# Reshaping a minibinder against an RHS repeat protein

The starting design is an 83-residue minibinder that rests helices and loops against the strands and loops of its target, an RHS repeat family protein from Pseudomonadota (possibly a single domain of it). All structures and binding effects described here are computed, and none is an experimental measurement.

Target sequence: MNATTTLQRYFLTYRGVKLPLQFAEELAADALSNRNTYFVASYDDAGRMLRCEKRVYGEVEMSHLYTYDDAGRLVSACITIGDDEPQWMHF

Starting binder sequence: QSKKEAIIEALEELAKIDPENKELLENLIEALKSGDLSEEEILSMDVPPATNSTFAHLLVYLKHYFKKSPEARKLFEEKVKKA

Co-folded model of the target and the binder:
Amino acid sequence: MNATTTLQRYFLTYRGVKLPLQFAEELAADALSNRNTYFVASYDDAGRMLRCEKRVYGEVEMSHLYTYDDAGRLVSACITIGDDEPQWMHF
Amino acid sequence: QSKKEAIIEALEELAKIDPENKELLENLIEALKSGDLSEEEILSMDVPPATNSTFAHLLVYLKHYFKKSPEARKLFEEKVKKA
Repeated sequence: MNATTTLQRYFLTYRGVKLPLQFAEELAADALSNRNTYFVASYDDAGRMLRCEKRVYGEVEMSHLYTYDDAGRLVSACITIGDDEPQWMHF
Repeated sequence: QSKKEAIIEALEELAKIDPENKELLENLIEALKSGDLSEEEILSMDVPPATNSTFAHLLVYLKHYFKKSPEARKLFEEKVKKA
């Protein structure tokens, strides 16, 4: 029952400089096979982004994990880039 | 020339010679110009323990960038020192 509890969407890029990342140029899942670089974002039922990844040549180059308070405000982000240690931010 | 202007010029030069990382570098310039990141934050590349800024992730990316490109870090530091 894996895919029915979270929604994944795919994007070519994002815009702006704030978290959560604001993705743009949405891609259909069947359009991914010809692309070297794209983003995958996962959302909860309320439409809040729980995580996102940059995929490059089939590998995850960067990932963000997000948590929210009961009011839906972003309270933490965990950023992992390549093989670096995860970096936590608290808001 | 102010320290802020020197940082911007260094990031602009890096963006010209390193197109693979141009978007990161231009995002840092934009954040510095808007005041969303400070000169001190960029120079230290430290994320404060209780940050109020969702822009702080750019510092994580910059730290990674300079780790992977010591030449870029050297160019940046040389440009900023001359201010």

Helix 4 of the binder supplies most of the interface. Its His57 lies among target Val17, Lys18, Leu19, Ile79 and Met89, while its Tyr61 meets target Ile81 and hydrogen-bonds to target His64. Farther along, binder Lys67 and Lys68 form salt bridges with target Asp84 and Asp83. The loop before this helix contributes Thr51 and Thr54, and helix 2 touches target Val17 through Asn27.

## Step 1: Pro49Ser + His57Tyr + Tyr61Ala

With Pro49Ser + His57Tyr + Tyr61Ala, predicted affinity falls sharply, so the starting design stays. The variant cannot be placed reliably, leaving only the old contacts as a guide. Binder Pro49 merely grazes target His90, whereas His57 and Tyr61 are well engaged. Alanine probably cannot replace the tyrosine against target Ile81 and His64, though any of the mutations may contribute.

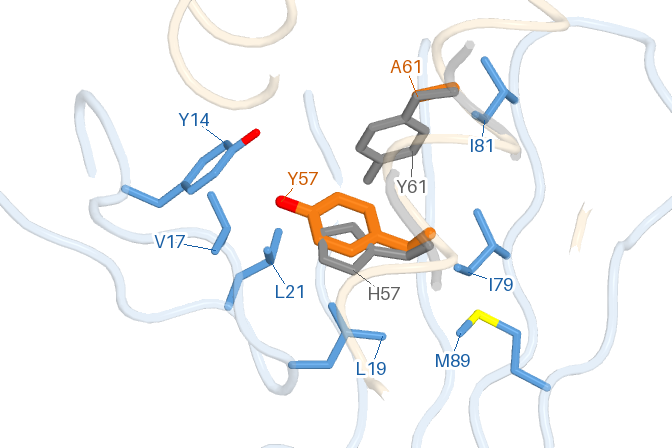
His57Tyr and Tyr61Ala, with old side chains in gray, new ones in orange, and target residues including Leu19, Ile81 and Met89 in blue. Dashes in these pictures mark polar contacts in a single prediction; the description keeps to bonds found in a majority of the models.

## Step 2: Thr54Asn + Leu58Glu

Thr54Asn + Leu58Glu ranks worse and is dropped. In the starting binder, Thr54 lies against target Lys18, Leu19 and Phe91, and Leu58 on helix 4 covers target Val17. The new contacts are uncertain, but an amide and a carboxylate plausibly suit these largely nonpolar neighbors poorly.

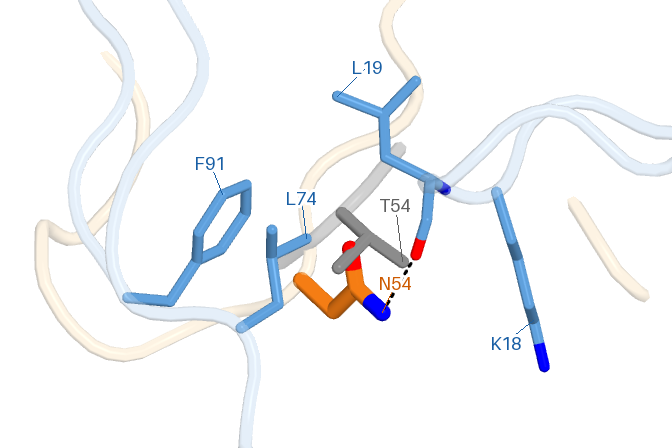
Thr54Asn beside target Lys18, Leu19, Leu74 and Phe91.

## Step 3: Thr51Ser + Thr54Lys + Lys67Asn

Thr51Ser + Thr54Lys + Lys67Asn is predicted to be damaging and is not kept. No dependable pose emerges, so the explanations are tentative. Serine lacks the methyl group that may help binder Thr51 fit against target Phe91, a lysine at 54 could repel target Lys18, and a neutral Asn67 cannot maintain the salt bridge to target Asp84.

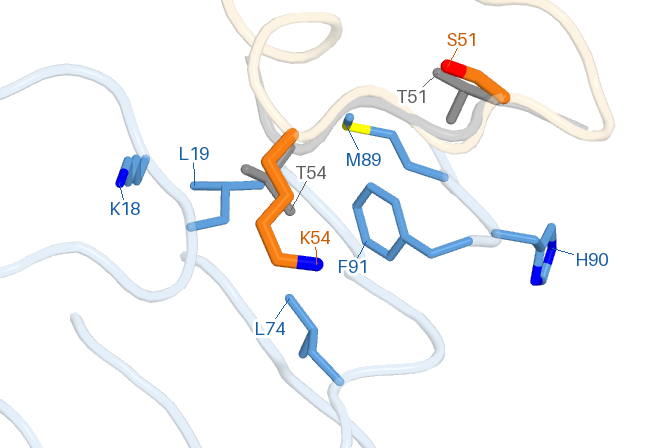
Thr54Lys and Thr51Ser near target Lys18, Leu19, His90 and Phe91.

## Step 4: Asn27Val + Thr54Trp + Tyr61Ile

Asn27Val + Thr54Trp + Tyr61Ile ranks far worse, and the starting design remains the best so far. How this variant sits is unclear. Tryptophan may be too bulky for the loop site beside target Leu19 and Phe91, and isoleucine cannot reproduce the hydrogen bond from binder Tyr61 to target His64. The effect of valine near target Val17 cannot be separated out.

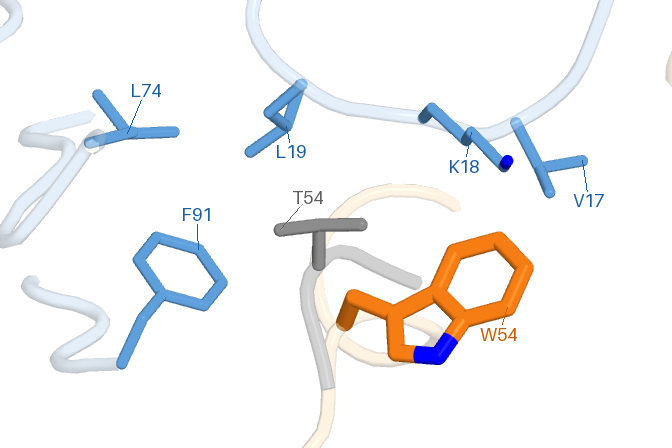
Thr54Trp with target Val17, Lys18, Leu19 and Phe91.

## Step 5: Glu23Tyr + Pro49Thr + His57Leu

Under Glu23Tyr + Pro49Thr + His57Leu, predicted affinity falls, and the set is discarded. Binder Glu23 on helix 2 and Pro49 in the loop only brush target Tyr14 and His90, so suspicion rests on the more enclosed position 57. Leucine offers neither a flat ring nor a side-chain hydrogen bond, but without a trustworthy pose that explanation is a guess.

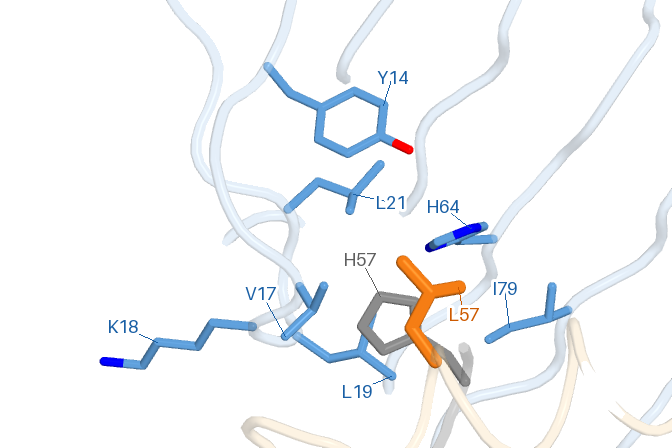
His57Leu among target Tyr14, Val17, Leu19, Leu21 and Ile79.

## Step 6: Asn52Lys + His57Trp

Asn52Lys + His57Trp ranks better and becomes the best design so far. Binder Trp57 retains target Val17, Leu19 and Met89, exchanges Lys18 and Ile79 for Tyr14 and Leu21, and hydrogen-bonds to the backbone of Val17. Binder Pro49 also gains a backbone hydrogen bond with target His90, although Thr54 stops packing against target Leu19.

Loop position 52 makes no lasting contact before or after, so tryptophan is the likelier cause. Its broad indole ring carries an NH donor, a combination that neither tyrosine nor leucine offers.

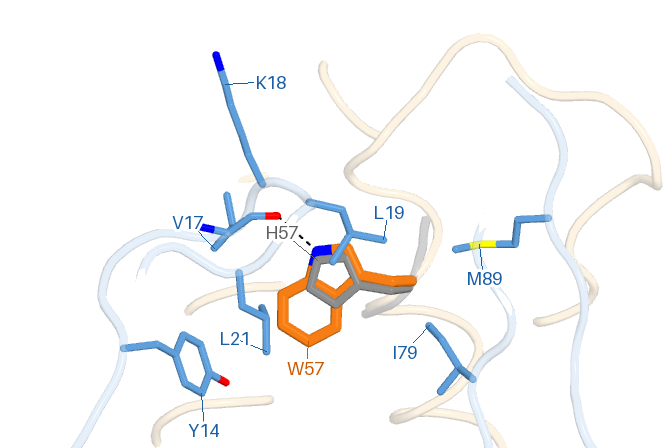
His57Trp among target Tyr14, Val17, Leu19, Leu21 and Met89.

## Step 7: Ile42Val + Phe55Ser + His64Lys

With Ile42Val + Phe55Ser + His64Lys, predicted affinity rises, and all three mutations are carried forward. On helix 4, Ser55 trades phenylalanine's packing against target Val17 and Lys18 for a hydrogen bond to the Val17 backbone. Binder Lys64 still lies along target Ile81 and forms a salt bridge with target Asp84, which binder Lys67 gives up. Lysine's hydrocarbon stem and charged tip seem suited to that mixed site.

Helix 2 also engages further: Glu23 and Asn27 hydrogen-bond to target Tyr14, and Glu30 meets target Val17. Position 42, on helix 3, has no steady target partner.

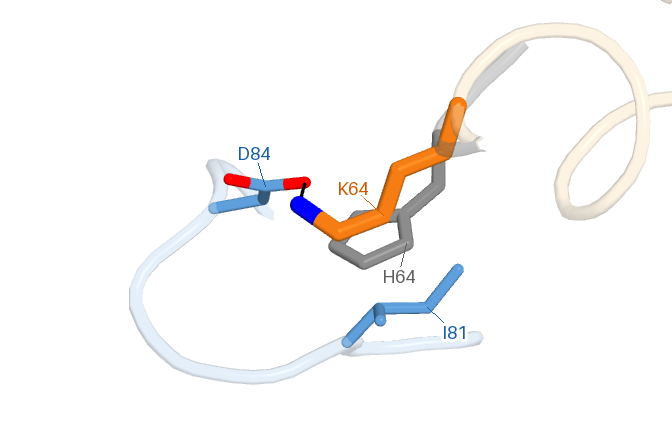
Binder His64Lys beside target Ile81 and Asp84.

## Step 8: Ala31Asp + Thr51Tyr + Tyr61Glu

Ala31Asp + Thr51Tyr + Tyr61Glu is predicted to be severely damaging and is rejected. In the best design so far, Ala31 on helix 2 touches target Val17, and Tyr61 lies against target Met62, Ile79 and Ile81. The variant's placement is uncertain, but burying carboxylates at these hydrophobic sites would probably be costly, and Tyr51 may crowd the loop near target His90.

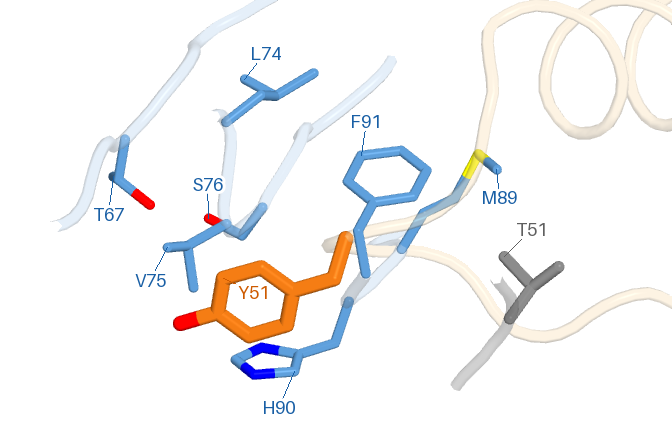
Thr51Tyr, laid onto the earlier design's pose, near target Leu74, Met89, His90 and Phe91.

## Step 9: Asp36Lys + Thr51Tyr + Ala56Lys

Asp36Lys + Thr51Tyr + Ala56Lys ranks far worse and is set aside. Reversing the charge at loop position 36 replaces a salt bridge to target Lys18 with packing against target Val17. Binder Tyr51 touches target Met89 and Phe91, but the backbone hydrogen bonds from positions 49 and 51 to target His90, and from 54 to target Leu19, disappear. Lys56, like the alanine, only skims target Met89. The lost backbone pairing and salt bridge are the likeliest causes.

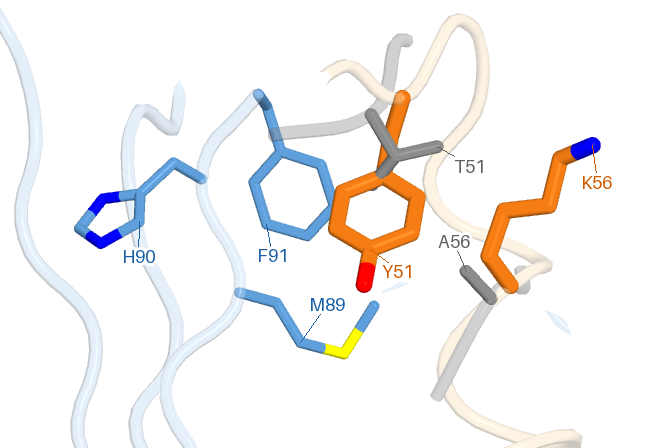
Thr51Tyr and Ala56Lys near target Met89, His90 and Phe91.

## Step 10: Asp36Glu + Pro49Gln + Tyr61Trp

Asp36Glu + Pro49Gln + Tyr61Trp is predicted to be tolerated, ranking about level, so the best design so far stands. Binder Glu36 preserves the salt bridge to target Lys18, and Gln49 the backbone bond to target His90. Trp61 keeps target Ile81 but loses Met62, Ile79 and the hydrogen bond to His64. Gains elsewhere, including a salt bridge from binder Glu23 to target Lys54, may compensate.

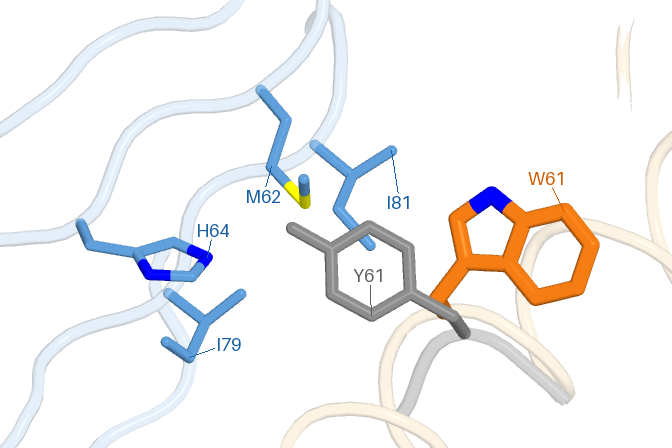
Tyr61Trp beside target Met62, His64, Ile79 and Ile81.

## Step 11: Asn21Ala + Pro49Gly + Val60Ile

Asn21Ala + Pro49Gly + Val60Ile is predicted to be advantageous and gives the new best design so far. On helix 4, Ile60 keeps valine's contacts with target Ile79 and Gln87 and also reaches Met89, suggesting that the extra carbon fills spare room. Binder Gly49 retains the backbone bond to target His90, Ala21 on helix 2 has no regular target contact, and Glu23 gains a salt bridge to target Lys54. No single mutation can be given the credit.

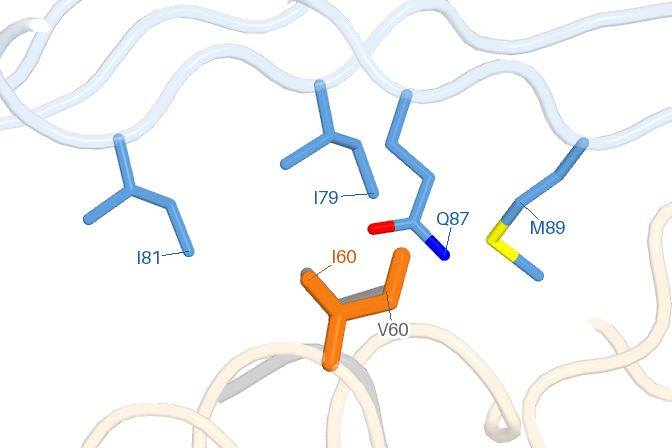
Val60Ile near target Ile79, Ile81, Gln87 and Met89.

## Step 12: Thr51Leu + Thr54Pro

With Thr51Leu + Thr54Pro, predicted affinity falls, so both threonines stay. Binder Leu51 loses steady contact with target His90 and Phe91, and Gly49 loses its bond to His90 too. Pro54 touches target Lys18 in place of Leu19 and Phe91. Proline restricts the backbone and lacks an amide hydrogen, which may explain the loss of backbone pairing with Leu19.

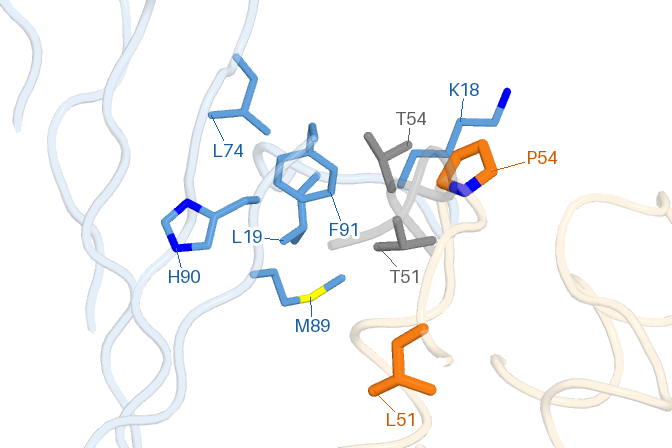
Thr54Pro and Thr51Leu near target Lys18, Leu19, His90 and Phe91.

## Step 13: Asn27Asp + Leu59Ile

Asn27Asp + Leu59Ile leaves predicted affinity essentially unchanged and is not adopted. Binder Asp27, similar in shape to asparagine, keeps the hydrogen bond to target Tyr14 and the contact with Val17. It also leans on Tyr14 as binder Glu23 lets go, perhaps an even exchange. Position 59 on helix 4 makes no persistent target contact in either form.

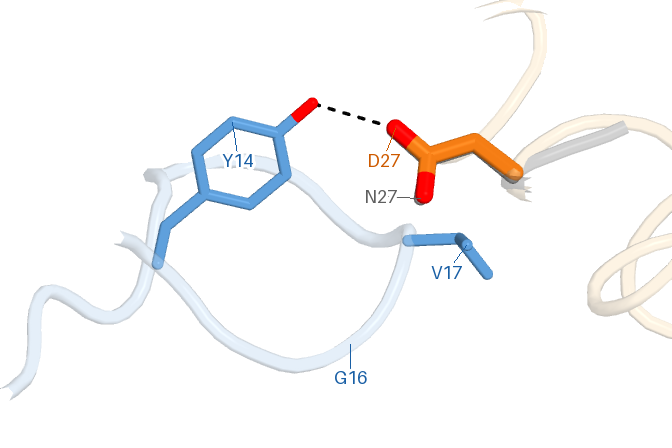
Asn27Asp beside target Tyr14, Gly16 and Val17.

## Step 14: Asn27Phe + Thr51Glu + Tyr61His

Asn27Phe + Thr51Glu + Tyr61His ranks far worse and is dropped. Binder Phe27 rests on target Tyr14 and Val17, but neither it nor Glu23 now hydrogen-bonds to Tyr14. Glu51 still touches target Phe91, yet the loop's backbone pairing with target His90 is gone. The smaller His61 reaches only target Ile81. These losses probably add up across the interface.

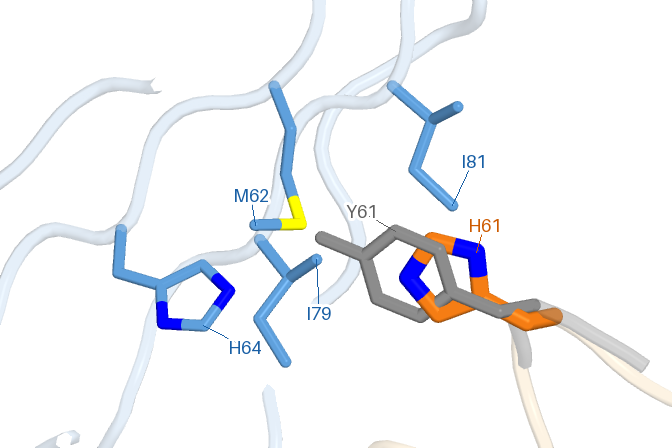
Tyr61His beside target Met62, His64, Ile79 and Ile81.

## Step 15: Thr54Val + Ala56Val + Lys64Ile

After Thr54Val + Ala56Val + Lys64Ile, predicted affinity falls steeply, and the mutations are not kept. Binder Val54 maintains the backbone bond to target Leu19, and Val56 settles against target Met89. Ile64 touches target Ile81 and Asp84 but cannot form a salt bridge. The missing charge and threonine hydroxyl may matter, although the contacts do not fully explain so large a drop.

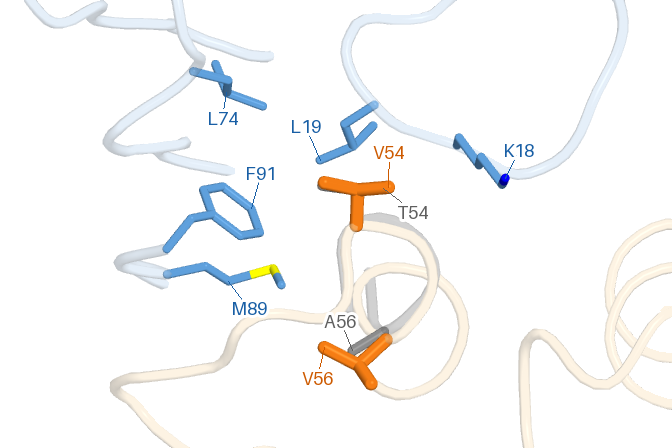
Thr54Val and Ala56Val near target Lys18, Leu19, Met89 and Phe91.

## Step 16: Glu23Phe + Thr51Lys + Leu58Ala

Glu23Phe + Thr51Lys + Leu58Ala is predicted to be highly damaging and is discarded. Binder Phe23 only grazes target Thr13, giving up glutamate's hydrogen bond to target Tyr14 and salt bridge to target Lys54. Its helix 2 neighbors Asn27 and Glu30 lose their contacts as well. Lys51 no longer holds target His90 or Phe91, while Ala58 still touches target Val17. Loosening both helix 2 and the loop plausibly accounts for the result.

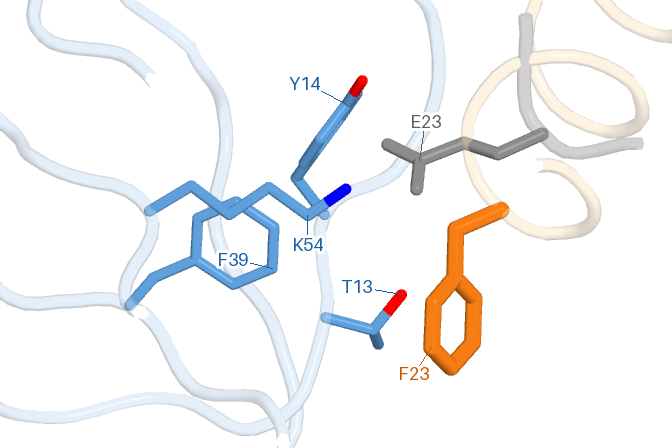
Glu23Phe near target Thr13, Tyr14, Phe39 and Lys54.

## The resulting design

The overall best is the design from step 11, which ranks far better than the start and has a confidently predicted interface. It carries Asn21Ala + Ile42Val + Pro49Gly + Asn52Lys + Phe55Ser + His57Trp + Val60Ile + His64Lys.

Final binder sequence: QSKKEAIIEALEELAKIDPEAKELLENLIEALKSGDLSEEEVLSMDVPGATKSTSAWLLIYLKKYFKKSPEARKLFEEKVKKA

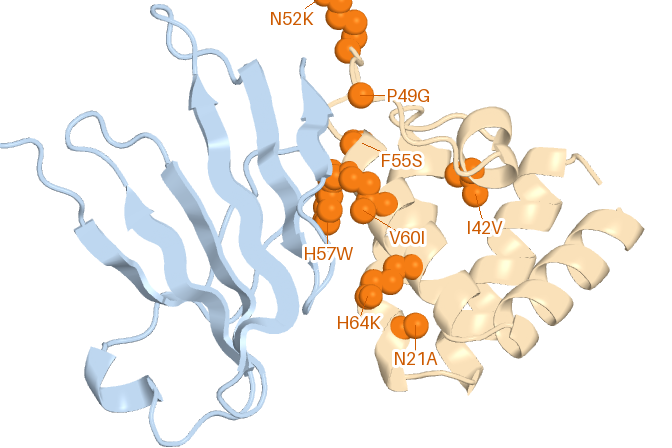
The whole final complex, with the target in pale blue, the binder in pale orange, and side chains that differ from the start as orange spheres.

## What this target wants from a binder

Because every step combines mutations, preferences at single positions are inferences. On binder helix 4, the predictions favor tryptophan at 57, filling the site around target Tyr14, Leu19, Leu21 and Met89 while bonding to the Val17 backbone. Around it they favor a small hydrogen-bonding residue at 55, aliphatic side chains at 58 and 60, a large aromatic at 61 (tyrosine, with tryptophan tolerated), and lysine at 64 facing target Asp84.

In the preceding binder loop, the predictions favor threonines at 51 and 54, with the backbone paired to target His90 and Leu19. Position 49 is more permissive, keeping its backbone bond as proline, glutamine or glycine. Elsewhere on the binder, they favor glutamate at 23 and asparagine or aspartate at 27 beside target Tyr14, and an acid at 36 opposite target Lys18.

The changes to avoid, by these predictions, are bulky replacements for the loop threonines, acids at 31, 58 or 61 against hydrophobic target surface, smaller residues at 61, and loss of the charges that face target Lys18, Lys54 and Asp84.